The target is an ABM domain-containing protein from Actinomycetes: MIARIWSAIATEKGAEAYRSHFEGSVVPSLRSVPGHRGAYLMERDSEGSVEIEVVTLWESMAAIRAFAGSDVDTAVVEPAARAALTGFDDTVTHFTVAVDTVQ

The starting binder is a nanobody: EVQLVESGGGLVQPGGSLRLSCAASGFLFEYFFMSWVRQAPGKGLEWVATIGANGSQIDYVDSVKGRFTISRDNAKKSLYLQMNSLRAEDTAVYYCARLLLSNFRFDYRGQGTLVTVSS

Modelled complex:
């Protein structure tokens, strides 16, 4: 299993808007993607801003390539997400999940 | 292709001033925190300053506070460092960097610009 990790930052209002975008658009579109296993939207307050980490879980790098295309490390940030954010990375990182104890 | 091109370095006397510039292309500059980092001869990289994507959230290493000013122009895709009251210990190659939010790593790509402070 592979974790695909993306980082962004927003205002408090922007983080609320991003959460609505994630729940309303990103989650439904990922449900139909072969090899997608789940996701976390994580937030941390940081001196008047909200740090955002998104983890999506995948069966394999092959599943990620089928979803993201040949440039697998490039983040796709939709206009609605850009409107909600004050900053974001244009790349993602991938980790092999070596141990999984989540039930 | 992400490009960062630094300019404005040179030779100055102690107490002098320089203004560094960085021209950015190939990415959405206005969504990135930007930093200046420097490398003195024979030493590792040192963080100098960071500015938030909208021009707020500015911070400096203690040794340059009150002397250096970071700024940006998102319309021109440019980052600046105004350096005043320069000291010999400021001698370094200065690099423009994107601050990546993943683990707060510096992504520097250019050749840098040399600042030499000498009598």
């Amino acid at each position: 299993m592979i974790a695909r990790i993306w980082s962004a930052i927003a205002t408090e209002k922007g983080a609320e808007a991003y959460r609505s975008h994630f729940e309303g658009s990103v989650v439904p579109s990922l449900r139909s993607v072969p090899g997608h296993r789940g996701a976390y939207l994580m937030e941390r307050d940081s001196e008047g801003s909200v740090e955002i980490e998104v983890v999506t879980l995948w069966e394999s790098m092959a599943a990620i390539r089928a979803f993201a295309g040949s440039d697998v490390d490039t983040a796709v940030v939709e206009p609605a997400a850009r409107a909600a954010l004050t900053g974001f990375d244009d790349t993602v990182t991938h980790f092999t999940v070596a141990v999984d104890t989540v039930q | 292709e992400v490009q960062l091109v630094e300019s404005g370095g040179g030779l100055v006397q102690p107490g002098g001033s320089l203004r560094l510039s960085c021209a950015a292309s190939g990415f959405l500059f206005e969504y990135f925190f930007m930093s200046w980092v420097r490398q003195a001869p024979g030493k590792g990289l040192e963080w100098v300053a960071t500015i938030g994507a909208n021009g707020s959230q500015i911070d400096y290493v203690d040794s340059v506070k009150g002397r250096f000013t970071i700024s940006r122009d998102n319309a021109k895709k440019s980052l600046y460092l105004q350096m005043n009251s320069l000291r010999a210990e400021d001698t370094a190659v200065y690099y423009c960097a994107r601050l990546l939010l993943s683990n707060f790593r510096f992504d520097y790509r250019g050749q840098g610009t040399l600042v030499t402070v000498s009598s």

The site runs from the target's helical Arg82 through the strand and loop residues Leu85 to Thr91, including an acidic pair, Asp89 and Asp90. Strand residues such as Ile5, Ser7, Ala8, Ile9 and Glu53 extend the surface. Numbering is sequential along each chain, with no antibody scheme applied. Every structure and binding effect here is computed, not measured.

Round 1 makes two mutations in the starting nanobody, Y31T and R98S. Tyr31, in the binding loop CDR1, lies against the target's Arg82, Gly87 and Phe88 and hydrogen bonds to the backbones of Arg82 and Phe88. Arg98, in CDR3, forms a salt bridge with the target's Asp90. The pair comes out behind in the prediction. No reliable pose emerges, and either loss could be responsible.

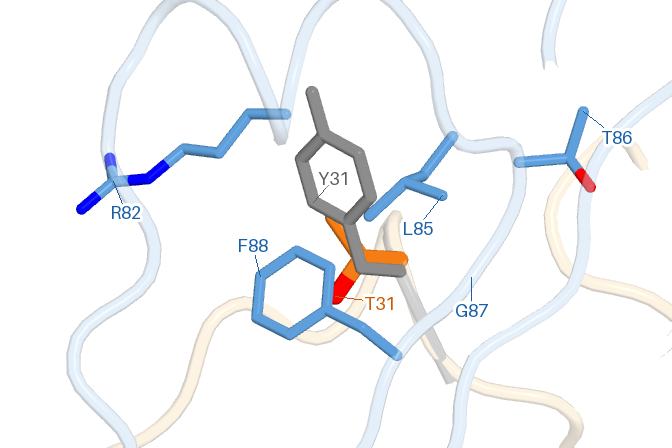
Y31T laid onto the earlier pose near Arg82, Gly87 and Phe88, with the old side chain gray, the new one orange and target residues blue. These views use one predicted model apiece and draw its polar contacts as dashes; the discussion ignores those that don't recur across predictions.

Round 2 tries L101R and F104R in CDR3. Leu101 nestles against the target's Ser7, Ala8, Ile9 and Phe88, with a backbone hydrogen bond to Asp89, while Phe104 only grazes Glu51. Predicted affinity falls, and the binder's placement becomes uncertain. Arginine may suit that largely nonpolar patch poorly, though neither mutation is tested alone.

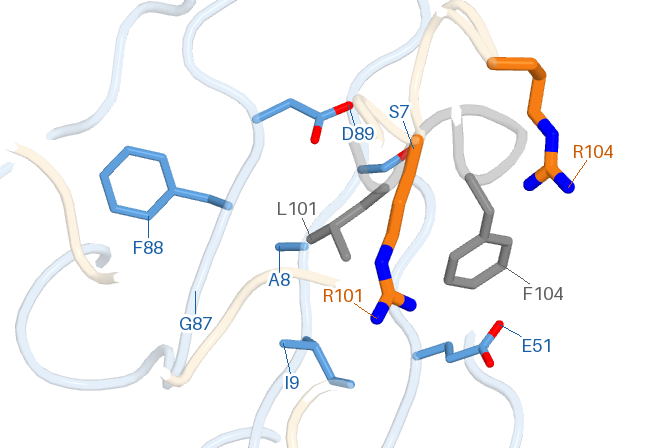
L101R and F104R with the target's Ser7, Ala8, Ile9, Glu51 and Phe88.

In round 3, L101V shortens the same leucine beside the target's Ile9 and Phe88. This is predicted to impair binding. There is no dependable structure to inspect, but valine is also hydrophobic, so leucine's reach and shape probably matter.

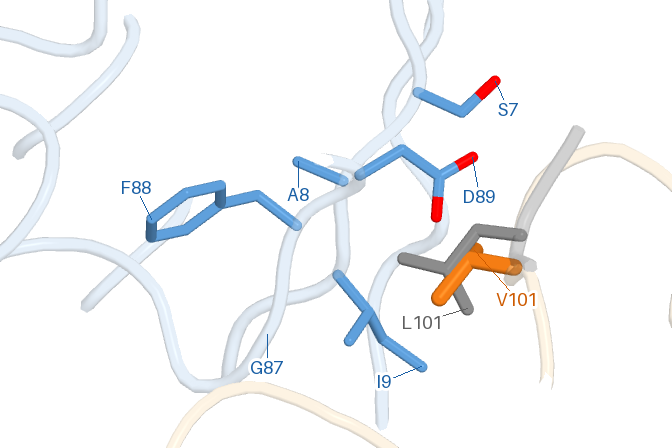
L101V beside the target's Ser7, Ala8, Ile9 and Phe88.

Round 4, Y31F, removes the hydroxyl that bonds to the target's Arg82 backbone. Predicted affinity is about the same, so the start remains the running best. Phe31 keeps the contacts with Arg82, Gly87 and Phe88, including the backbone-to-backbone bond with Phe88, suggesting that the hydroxyl is dispensable.

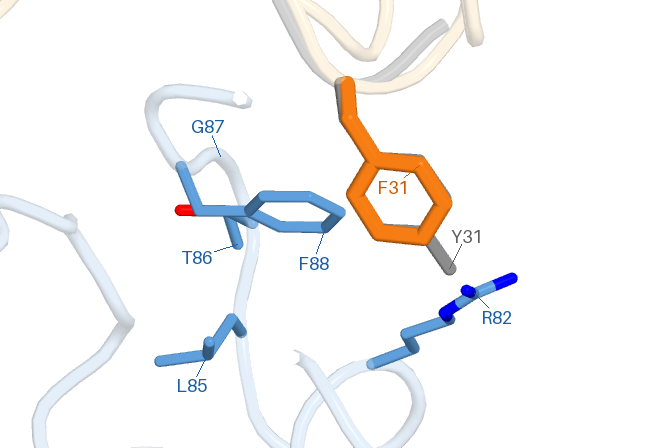
Y31F against the target's Arg82, Gly87 and Phe88.

Round 5 makes R98A, removing the side chain that pairs with the target's Asp90. The variant is expected to be a weaker binder and cannot be placed with confidence. Losing the salt bridge is the likely cost, which also fits round 1.

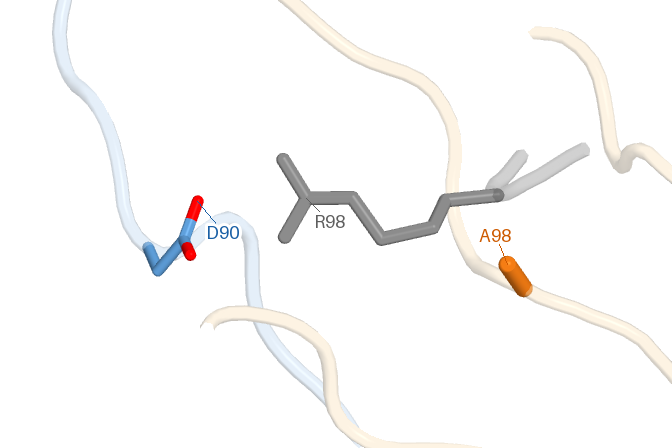
R98A opposite the target's Asp90.

Round 6 moves to CDR2 with A53R, where the alanine just brushes the target's Thr86. Predicted affinity is lower, with no clear binding arrangement. A long, charged side chain may be awkward so near the target's own Arg82.

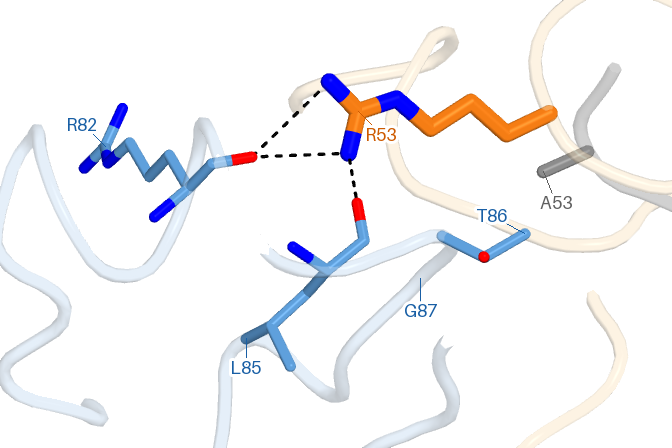
A53R near the target's Arg82, Leu85, Thr86 and Gly87.

Round 7 combines F27R and Y31W in CDR1. Phe27 has marginal contact with the target's Asp90, while Tyr31 rests on Arg82, Gly87 and Phe88. Together they are predicted to impair binding, and the pose is unresolved. Tryptophan might be too bulky, but the new arginine could equally be at fault.

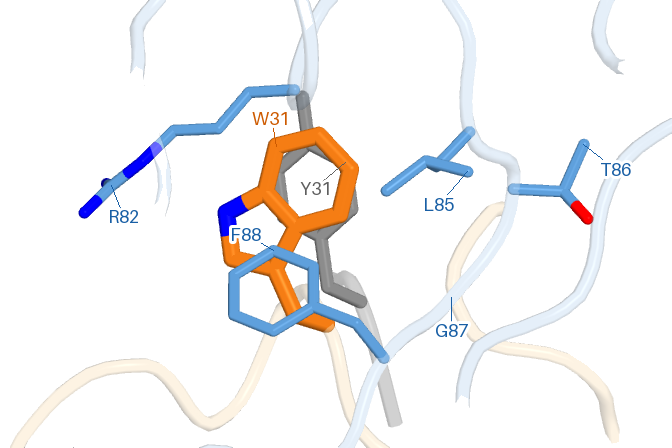
Y31W beside the target's Arg82, Gly87 and Phe88.

In round 8, Y31S swaps the ring on the target's Arg82, Gly87 and Phe88 for a small polar group. Predicted affinity falls, and no trustworthy complex results. Since phenylalanine is tolerated, the missing ring is the probable cause.

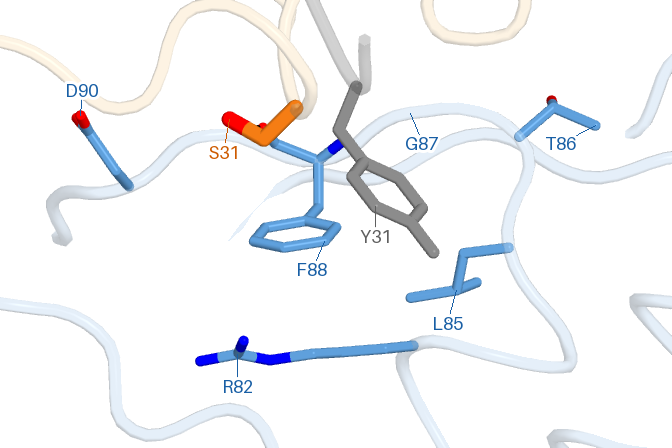
Y31S with the target's Arg82, Gly87, Phe88 and Asp90.

Round 9 pairs E30D in CDR1 with F104I in CDR3. The original residues only skim the target's Thr86 and Glu51, respectively. This design comes out behind in the prediction, without a settled pose. Such faint contacts do not explain the result.

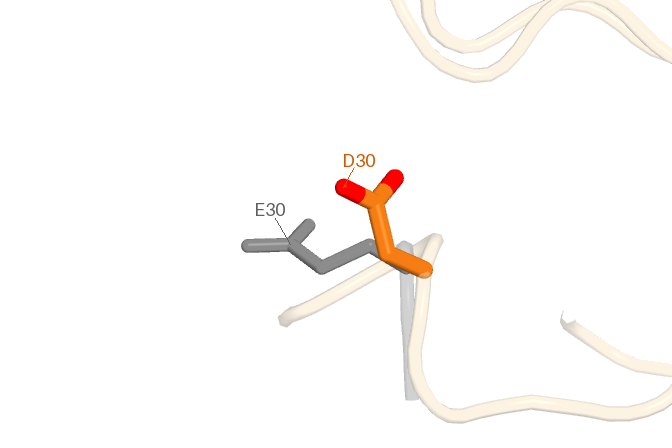
E30D, with no target residue close enough to draw.

Round 10 introduces L100K at a CDR3 leucine that hardly reaches the target's Asp89. Predicted affinity rises, and this becomes the running best. Lys100 hydrogen bonds to the target's Thr91, which leucine's side chain cannot do, and its positive charge probably suits the neighboring aspartates.

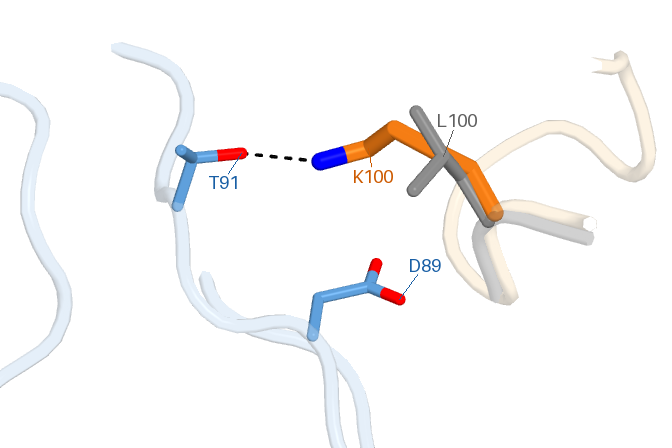
L100K beside the target's Asp89 and Thr91.

With Lys100 carried forward, round 11 adds Y31Q and S102H. Tyr31 here contacts the target's Gly87 and Phe88 and bonds to Arg82, while Ser102, in CDR3, makes a backbone hydrogen bond to Asp89. Predicted affinity falls sharply, leaving no convincing pose. Losing the ring plausibly contributes, but histidine's share is unknown.

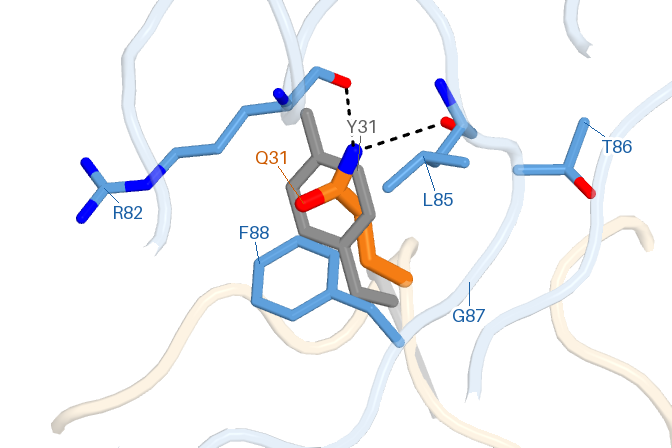
Y31Q near the target's Arg82, Gly87 and Phe88.

Round 12 tries L28R and S102K. Leu28, in CDR1, lightly touches the target's Arg82 and Phe88, and Ser102 has its backbone bond to Asp89. The result is expected to be a much weaker binder, and its position on the target is unclear. Arg28 might repel the target's Arg82, though the two mutations cannot be separated.

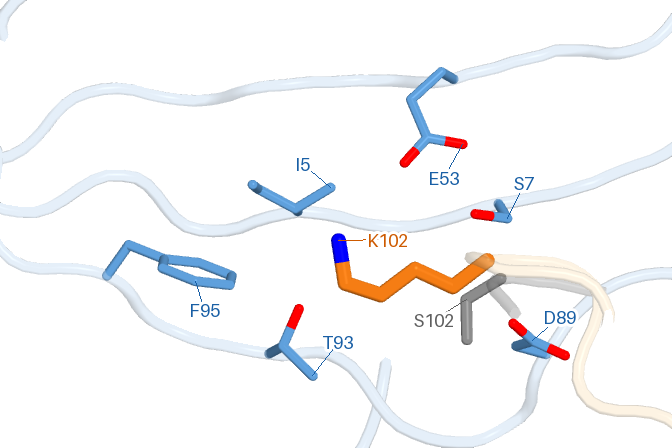
S102K among the target's Ile5, Ser7, Glu53 and Asp89.

Round 13 makes S102R alone, again replacing the serine bonded to the target's Asp89. It comes out ahead in the prediction and joins L100K in the running best. Arg102 keeps the backbone bond, lies against the target's Ile5 and forms a salt bridge with Glu53. Its length likely lets it use surface that serine cannot reach.

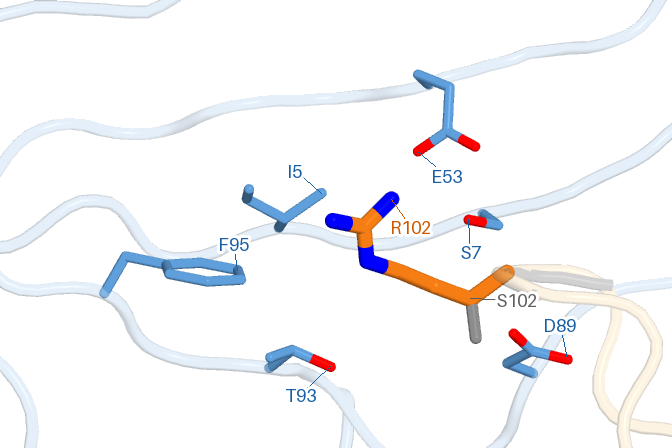
S102R among the target's Ile5, Ser7, Glu53 and Asp89.

In round 14, Y31V replaces the ring, now resting on the target's Arg82, Thr86, Gly87 and Phe88. Predicted affinity is far lower, and the binder finds no reliable placement. A small, branched hydrophobic group apparently cannot stand in for a broad aromatic face.

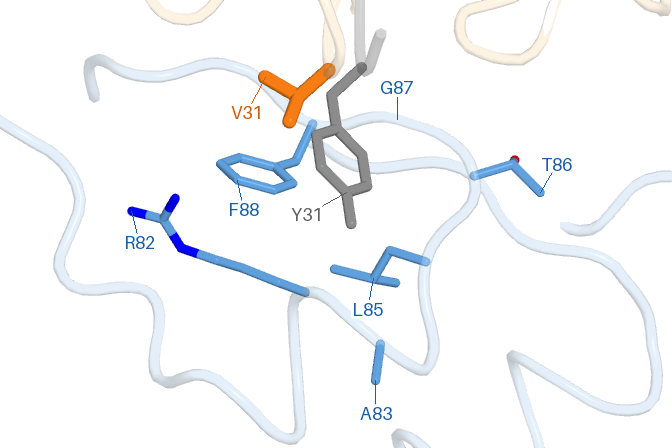
Y31V against the target's Arg82, Thr86, Gly87 and Phe88.

Round 15 enlarges two side chains with L28Y and A53L. Leu28 only brushes the target's Arg82 and Phe88, as Ala53 does Thr86. Predicted affinity holds about level, and neither mutation is kept. Both new residues sit more fully against those partners, and the binder's Leu101 gains packing against Asp89, but its Phe33 loses contact with the target's Ile9. The gains and loss may cancel.

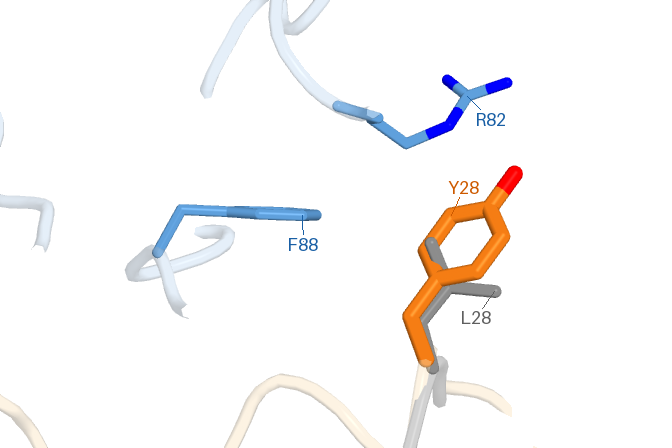
L28Y beside the target's Arg82 and Phe88.

Round 16 makes K100N, replacing the lysine that lies along the target's Asp89 and bonds to Thr91. This is predicted to impair binding severely, with no dependable pose. Asparagine can hydrogen bond too, so lysine's reach, charge or both seem to count.

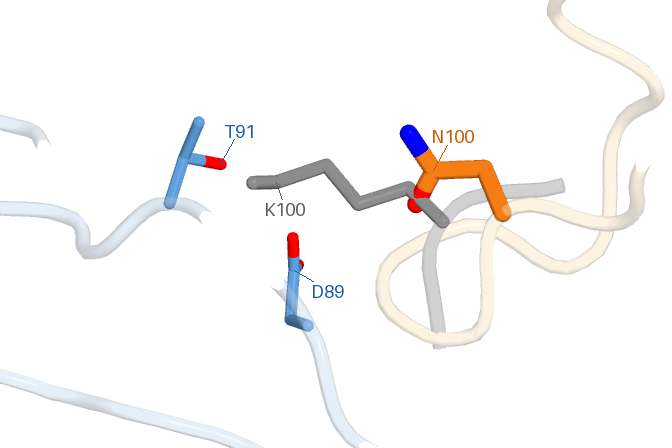
K100N near the target's Asp89 and Thr91.

Round 17 combines Y31F and F32I in CDR1. Tyr31 bonds to the target's Arg82 backbone and covers Thr86 through Phe88, while Phe32 leans on Asp89 and Asp90. Predicted affinity is higher, and both mutations enter the running best. Phe31 keeps most of the ring's packing, while Ile32 only grazes the target's Phe88 and Asp90. The binder's Leu101 gains packing against Asp89, and its Arg102 loses the Glu53 salt bridge. Y31F alone makes little difference in the starting design, which points to F32I or the combination, but the contacts do not clearly explain the gain.

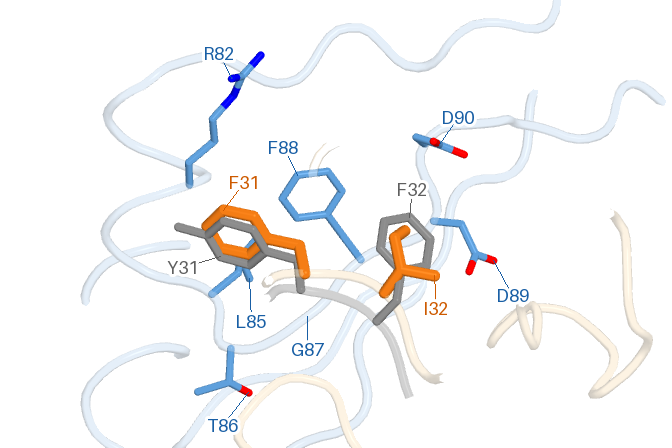
Y31F and F32I with the target's Arg82, Phe88, Asp89 and Asp90.

The best design overall carries Y31F, F32I, L100K and S102R. Its interface is modelled with confidence, and it is expected to be a far stronger binder than the start.

Its sequence is: EVQLVESGGGLVQPGGSLRLSCAASGFLFEFIFMSWVRQAPGKGLEWVATIGANGSQIDYVDSVKGRFTISRDNAKKSLYLQMNSLRAEDTAVYYCARLKLRNFRFDYRGQGTLVTVSS

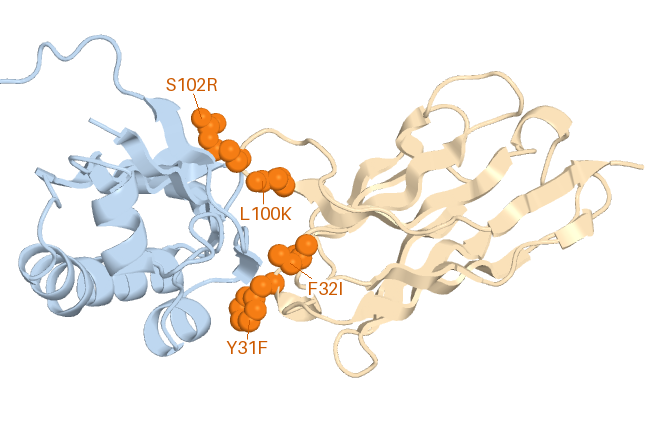
The whole final complex, with the target pale blue, the binder pale orange and the side chains that differ from the start as orange spheres.

Against this target, the predictions favor two closely fitted binder side chains: phenylalanine or tyrosine at 31, against the target's Arg82, Gly87 and Phe88, and leucine at 101, against Ser7, Ala8, Ile9 and Phe88. The binder's Leu28 and Phe33 add contacts with Arg82 and Ile9, and isoleucine suits position 32, at least alongside Phe31.

They also favor long, positive side chains at particular CDR3 positions: Arg98 for the target's Asp90, Lys100 for Asp89 and Thr91, and Arg102 for Ile5, with its Glu53 salt bridge apparently optional. Positive charge is no general remedy, since predicted affinity falls with arginine at 53 and in paired mutations that put it at 27, 28, 101 or 104. The clearest things to avoid are removing the ring at 31 and shortening Arg98, Lys100 or Leu101.